# Mutational Analysis of a Minibinder Against a LytR/AlgR Family Regulator

The target was a LytR/AlgR family response regulator transcription factor from Bacteroidota, possibly a single domain of it.

Target sequence: MFDQKQKEFNSVQTEYIFIKTAKKTKKIMIRDILFIESMENYIVIYTSQSKETVYCTLKVIAENLPTRSFFQSHRSFIVNADHIQAIEGNIIEIGSHKIPVSRSFKDHIYNTYIEGHFIARNRKAGD

Starting binder sequence: NENETEEEKEQYFRFYMERFEKFLNGESDETLEEFFRKMLKGLEDDFTEEEVEEILRRFFKALQ

Structure prediction before any mutation:
């Protein structure tokens, strides 16, 4: 009972996170996160205004992000669907950044974040 | 299918070439070893050993 309500609370109310940088604790608004890249021993959070290095794993950061918009596209990338500008094959475009989509994630991503947002080309039989 | 796999190999080849150019321009904090280890792990998730060898051959040929 409590665990279900706690999960619902966290997924609905997460609007910001705090990260520890070299000299300070920094607030990052979740809506500003474009995507996250994993390096060997740290991650880099790309925002609309900066990029921030955080010494944690993609798994750890993913547990603090809303699943309605954030998904893993690749072993090294988590993407914010709200900032996707285009997808060409297995490449997601966000601004000047190109982020890969691996096969293991492709079907889940399309079914969960993309397919339901398509505009039906032939719905009105536009002759 | 075969056309889809060839397109995926081409897309990943171009993706890593662009990332390597950024690495050479100093736009990455990775070491050379970290770059290639990450590249190999990513390719091995999606491609067979033979496909990875083909992508790598193209990548290194393009660097010459």

All structures and outcomes reported here are a model's predictions and have not been verified by experiment.

## 1. Y12Q and E34Q

In the binder's first helix, Tyr12 lay against target Pro100 and hydrogen-bonded to the Val101 backbone. In its second, Glu34 sat near the like-charged target Glu40. Replacing both with glutamine was predicted to be very harmful, and the candidate could not be placed reliably. Since E34Q removes a repulsion, the lost aromatic ring was the likelier cause.

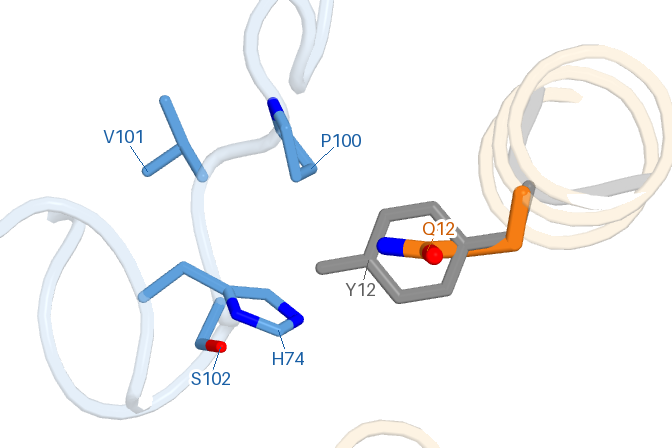
Y12Q (old side chain gray, new orange) beside target Pro100 and Val101 (blue). Here and below, any dashes link polar atoms that lie close in one sampled model; some don't hold up in repeat predictions, and the text doesn't count them.

## 2. R19E and L40K

Binder Arg19, in the first helix, formed a salt bridge with target Glu37, while Leu40, in the second, had no lasting target contact. The pair was predicted to be harmless but was not kept. Glu19 now faced a like charge, and binder Lys38 lost its hydrogen bond to the target's Ser38 backbone. The Arg19 bridge seemed dispensable in this setting.

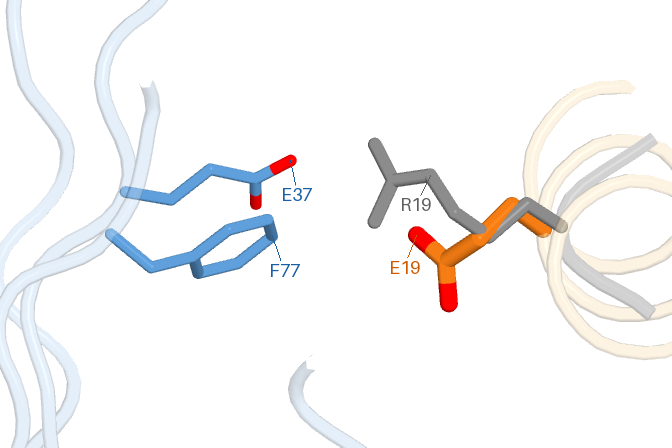
R19E beside target Glu37 and Phe77.

## 3. R19E and K22Q

The same charge reversal opposite target Glu37 was combined with mutation of binder Lys22, which grazed target Ser96. The modelled interface deteriorated sharply, leaving no dependable binding mode. R19E had been tolerated before, so removing two neighbouring positive charges together may have been the problem.

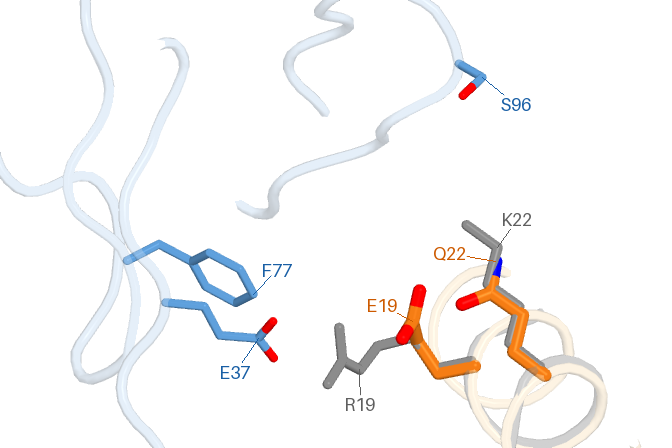
R19E and K22Q, overlaid on the earlier pose, with target Glu37, Phe77 and Ser96.

## 4. K22Q

Binder Lys22, with its marginal contact to target Ser96, was next mutated alone. This was expected to help, and the candidate became the baseline. Gln22 made no persistent target contact, but binder Glu27 gained a backbone hydrogen bond to target Lys51. Any benefit was probably indirect, and K22Q alone could not account for candidate 3.

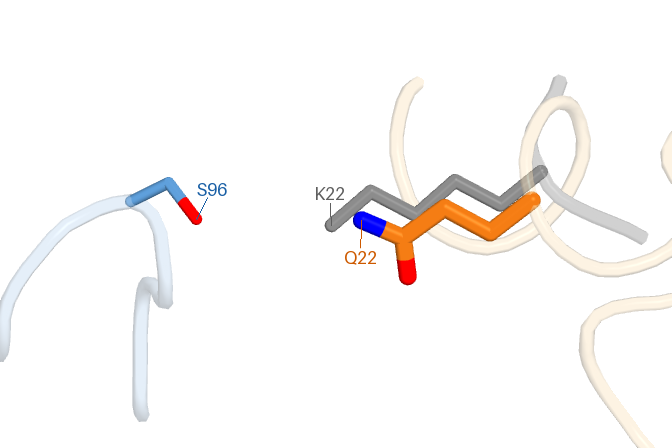
K22Q near target Ser96.

## 5. Q11I and R19N

Binder Gln11, in the first helix, hydrogen-bonded to the backbone of target Glu88 and Asn90 and rested on Gly89 and Ile91. Arg19 paired with target Glu37. Mutating both was expected to hurt badly, and no credible complex emerged. Isoleucine's side chain cannot form hydrogen bonds, a plausible cause, although R19N may have contributed.

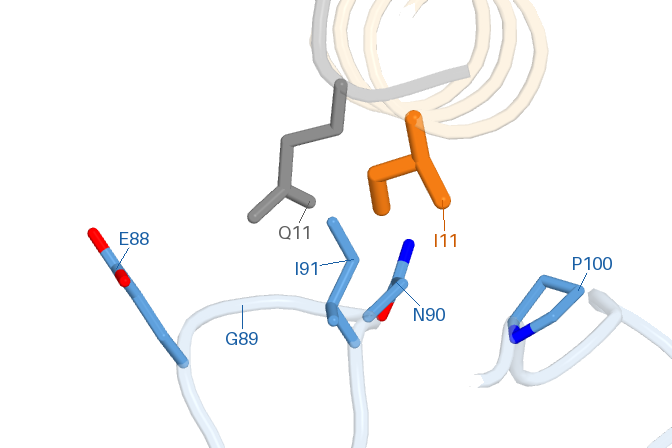
Q11I beside target Glu88, Gly89, Asn90 and Ile91.

## 6. Y12N and R37I

These mutations replaced binder Tyr12, which covered target Pro100, and the second helix's Arg37, which bridged to target Glu40. The prediction was severely harmful, with no trustworthy placement of the binder. Asparagine is probably too small and polar to cover the proline, and isoleucine cannot form the salt bridge. The two effects could not be separated.

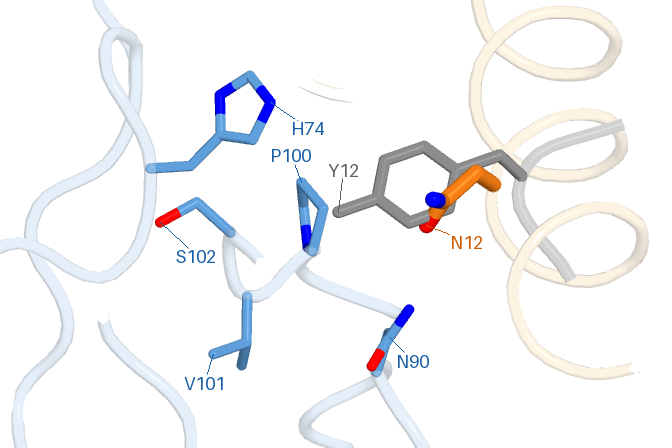
Y12N beside target Pro100 and Val101.

## 7. E27M

Glu27, in the loop between the binder's helices, made a backbone hydrogen bond to target Lys51. With methionine there, the modelled interface deteriorated greatly and the binder's position became uncertain. A backbone bond does not explain this dependence on the side chain; perhaps glutamate supported the loop's shape or complemented the lysine's charge.

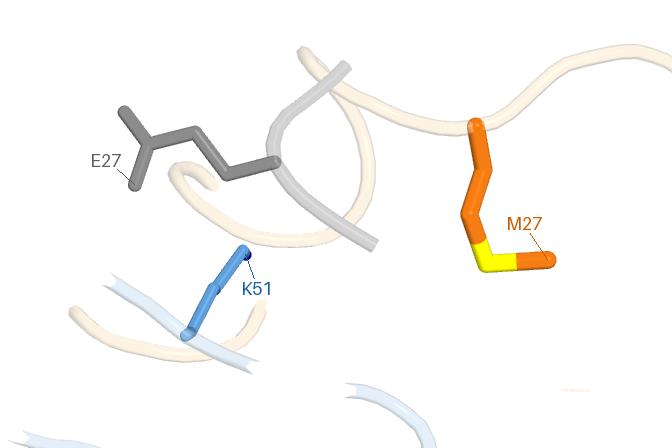
E27M, overlaid on the earlier pose, with target Lys51.

## 8. E34Q and K41A

On the binder's second helix, Glu34 touched target Glu40 despite their like charges, and Lys41 leaned on target Arg75. The mutations were predicted to be harmless, and the baseline stood. Gln34 hydrogen-bonded to Glu40, and Ala41 still reached Arg75. Tolerance of E34Q here strengthened the case against Y12Q in candidate 1.

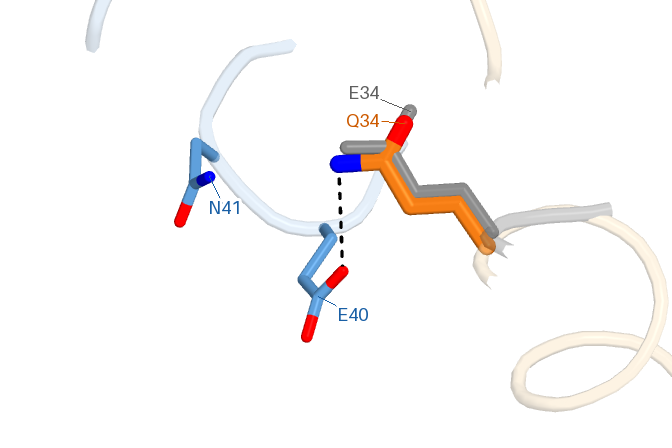
E34Q beside target Glu40 and Asn41.

## 9. E18W and F47E

Binder Glu18 lay along target Lys98, and Phe47, just beyond the second helix, brushed target Arg103. Mutating them was expected to hurt considerably, and the model found no convincing arrangement. Tryptophan may have crowded Lys98, or losing the phenylalanine may have loosened the binder's fold.

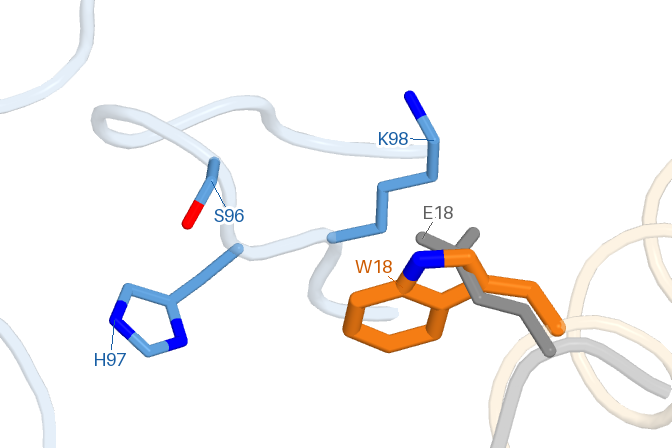
E18W near target Ser96, His97 and Lys98.

## 10. T5I and E8H

Early in the binder's first helix, Thr5 lightly touched target Arg103, while Glu8 formed a salt bridge with it and a hydrogen bond with Asn90. The modelled interface improved, and both mutations entered the baseline. Ile5 remained peripheral, whereas His8 lay against Asn90 and Arg103. New hydrogen bonds joined binder Gln11 to target Asn90 and binder Asp46 to target Ser102. Together these may have outweighed the lost bridge.

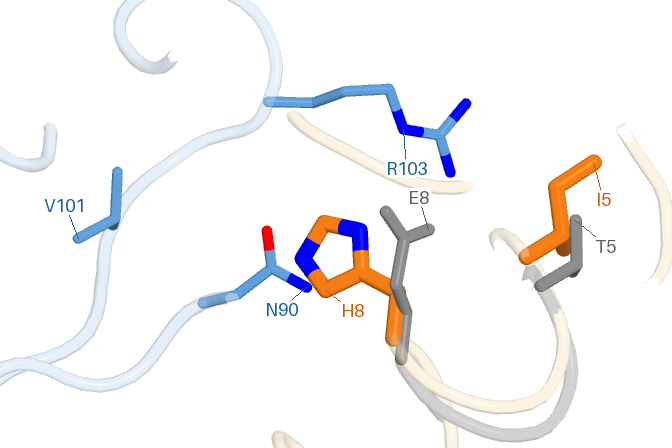
T5I and E8H near target Asn90 and Arg103.

## 11. E18Q

Binder Glu18 by now only skimmed target Lys98. Removing its charge was expected neither to help nor to hurt, and the mutation was not retained. Gln18 made faint contact with target Ser96 and Lys98, suggesting that this position needed no acid.

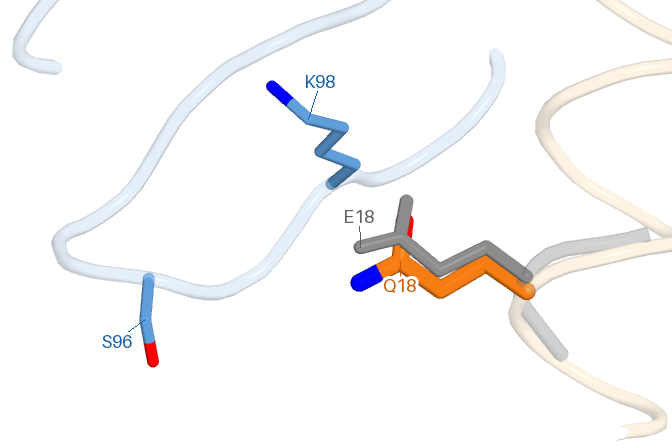
E18Q near target Ser96 and Lys98.

## 12. D29I and D46E

Asp29, in the binder's loop, grazed target Tyr42. Asp46, ending the second helix, nestled against target Ser102 and Arg103 and hydrogen-bonded to both. The pair was predicted to be strongly harmful. Ile29 met target Val44, while Glu46 gained a salt bridge to Arg103 but lost the Ser102 hydrogen bond. Binder Glu30 also came near the like-charged target Glu37. The longer acid may have fitted poorly, though the loop also changed.

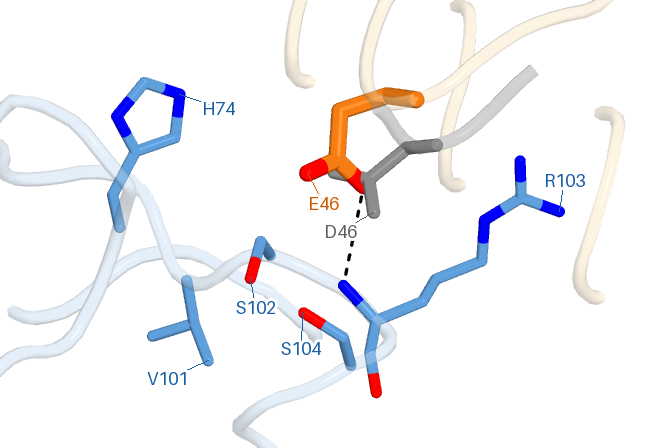
D46E beside target Ser102 and Arg103.

## 13. D29L and E30L

Two acids in the binder's loop became leucines: Asp29, at the edge of target Tyr42, and Glu30, against target Met39. The change was predicted to be helpful and was carried forward. Leu29 rested on Tyr42 and bonded to it through the backbone, while Leu30 contacted Met39 and Glu40. Nonpolar side chains probably suited the methionine and tyrosine better, and spared the target's nearby acids some repulsion.

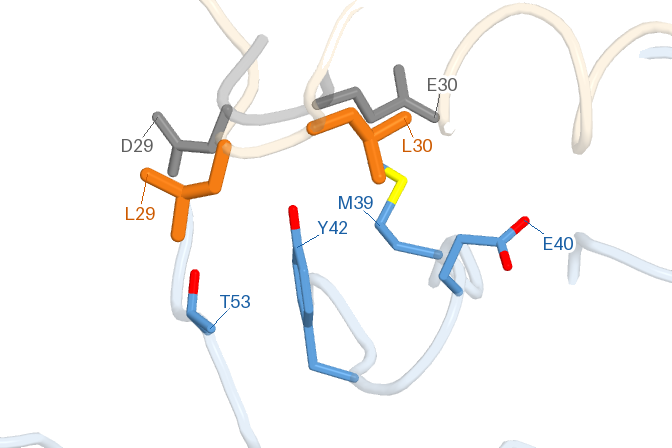
D29L and E30L with target Met39, Glu40 and Tyr42.

## 14. E7F, S28I and E34Q

Binder Glu7, in the first helix, had no stable target contact, the loop's Ser28 brushed target Tyr42, and Glu34 lay against target Glu40. With all three mutated, the modelled interface improved, giving a new baseline. Phe7 settled on target Glu88, Ile28 on Met39, and Gln34 stayed on Glu40, although binder Leu29 no longer rested on Tyr42. Added nonpolar contact was a likely reason, but no mutation could be credited individually.

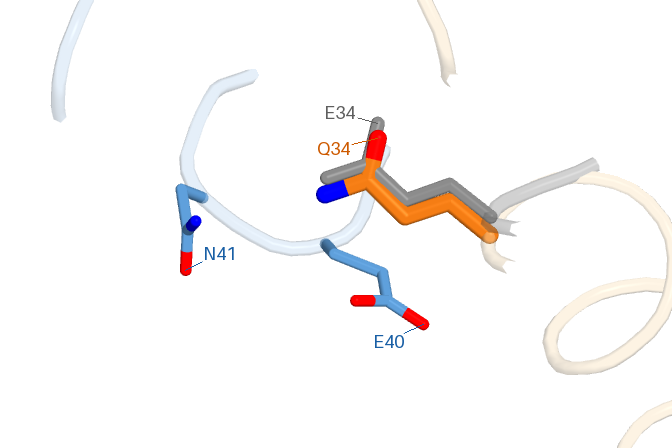
E34Q with target Glu40 and Asn41.

## 15. Y12H and G42S

Binder Tyr12 still engaged target Pro100 and Val101, while Gly42, in the second helix, just reached target His74 and Arg75. These mutations were expected to hurt substantially. Ser42 hydrogen-bonded to His74, but His12 scarcely met Pro100 and lost the Val101 bond. The smaller ring apparently could not span the site, though the serine may also have shifted its helix.

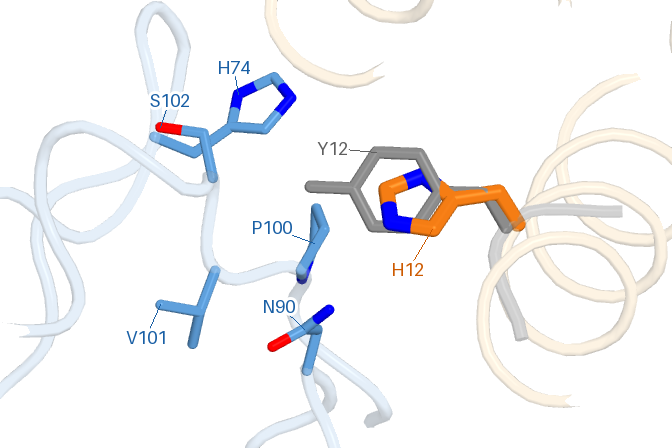
Y12H near target His74, Pro100 and Val101.

## 16. Y12M, R19K and Q34E

This candidate altered binder Tyr12 over target Pro100, Arg19 opposite target Glu37, and Gln34 against target Glu40. The modelled interface deteriorated markedly. Lys19 kept the salt bridge and Glu34 kept its contact. Met12 touched target Asn90 and Pro100 but made no bond to Val101, and binder Lys38 lost its bridge to Glu37. Nonpolar bulk at position 12 seemed insufficient, although the restored acid was also suspect.

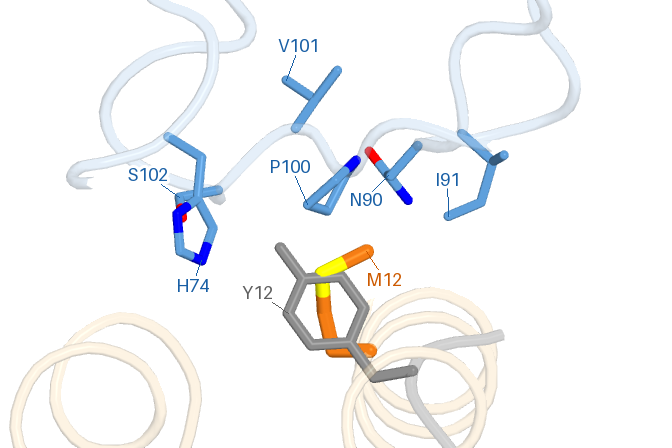
Y12M beside target Asn90, Pro100 and Val101.

## 17. D46N

Binder Asp46, hydrogen-bonded to target Ser102 and Arg103, was replaced by its neutral counterpart. This single mutation was predicted to be highly harmful. Asn46 preserved those bonds but no longer lay closely against Arg103. So modest a change in contacts hardly explained the result; negative charge beside the arginine probably mattered.

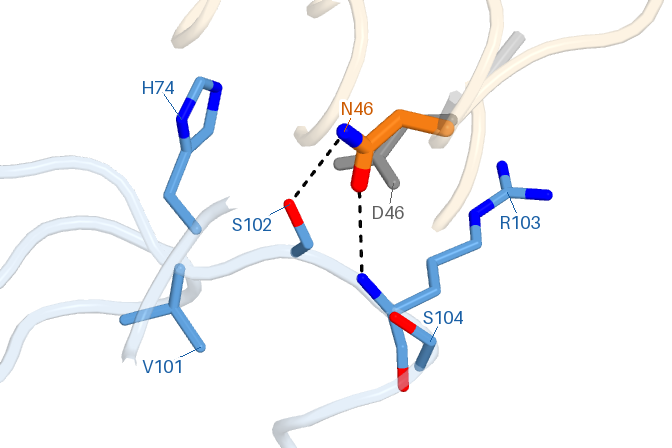
D46N beside target Ser102 and Arg103.

## 18. D46F

The same aspartate, against target Ser102 and Arg103, was changed to phenylalanine. This was expected to hurt severely, and no reliable complex was obtained. A bulky ring offers neither charge nor hydrogen-bond acceptors, consistent with a site suited to a short acid.

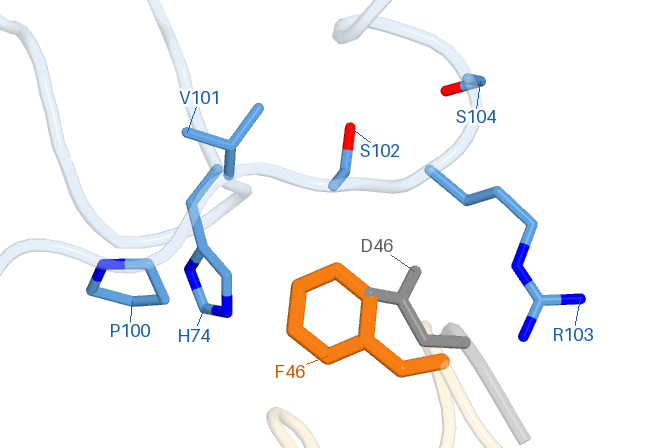
D46F near target Val101, Ser102 and Arg103.

## 19. F15D and L30H

Phe15, in the binder's first helix, sat against target Phe77 and Pro100, and the loop's Leu30 against target Met39. The mutations were predicted to be very harmful, leaving the binder without a well-defined position. Burying an aspartate in a hydrophobic patch was the likelier cause, since position 30 had previously accommodated a polar residue.

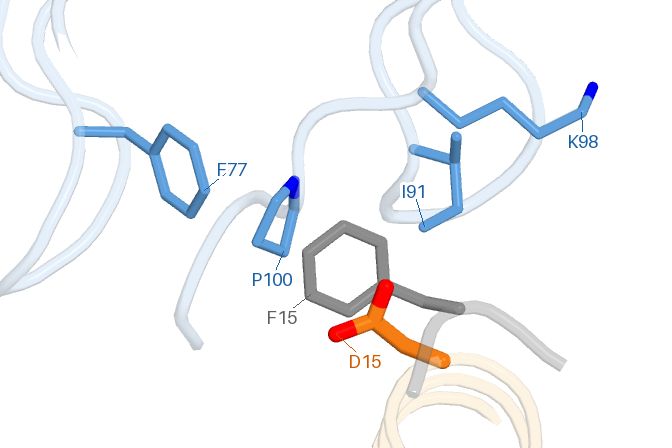
F15D near target Phe77, Ile91 and Pro100.

## What the predictions favored

Candidate 14 was the best overall, with a confidently modelled interface predicted to be far better than the starting one. It carried T5I, E7F, E8H, K22Q, S28I, D29L, E30L and E34Q.

Final binder sequence: NENEIEFHKEQYFRFYMERFEQFLNGEILLTLEQFFRKMLKGLEDDFTEEEVEEILRRFFKALQ

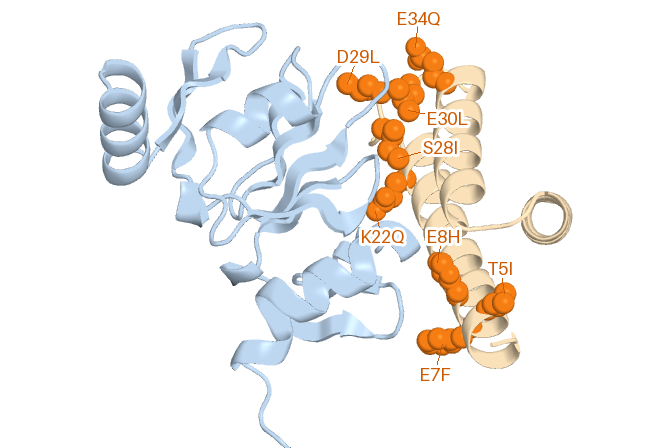
The final complex, with the target pale blue, the binder pale orange and mutated side chains as orange spheres.

The predictions favored binder aromatics at positions 12 and 15, over target Pro100 and Phe77, with tyrosine at 12 also reaching the Val101 backbone. Glutamine at 11 suited the backbone of target Glu88 and Asn90. These preferences came from combined mutations, whereas single mutations directly supported aspartate at 46, beside target Ser102 and Arg103, and glutamate at 27, near target Lys51.

Elsewhere, the model favored nonpolar binder residues at 28 to 30, around target Met39 and Tyr42, and neutral ones at 8 and 22. The best design faced target Glu37 and Glu40 with basic residues at 19, 37 and 38 and an amide at 34, and paired its Asp45 with target Arg75. The predictions argued against replacing either central aromatic, making position 11 or 27 nonpolar, and neutralizing or enlarging Asp46.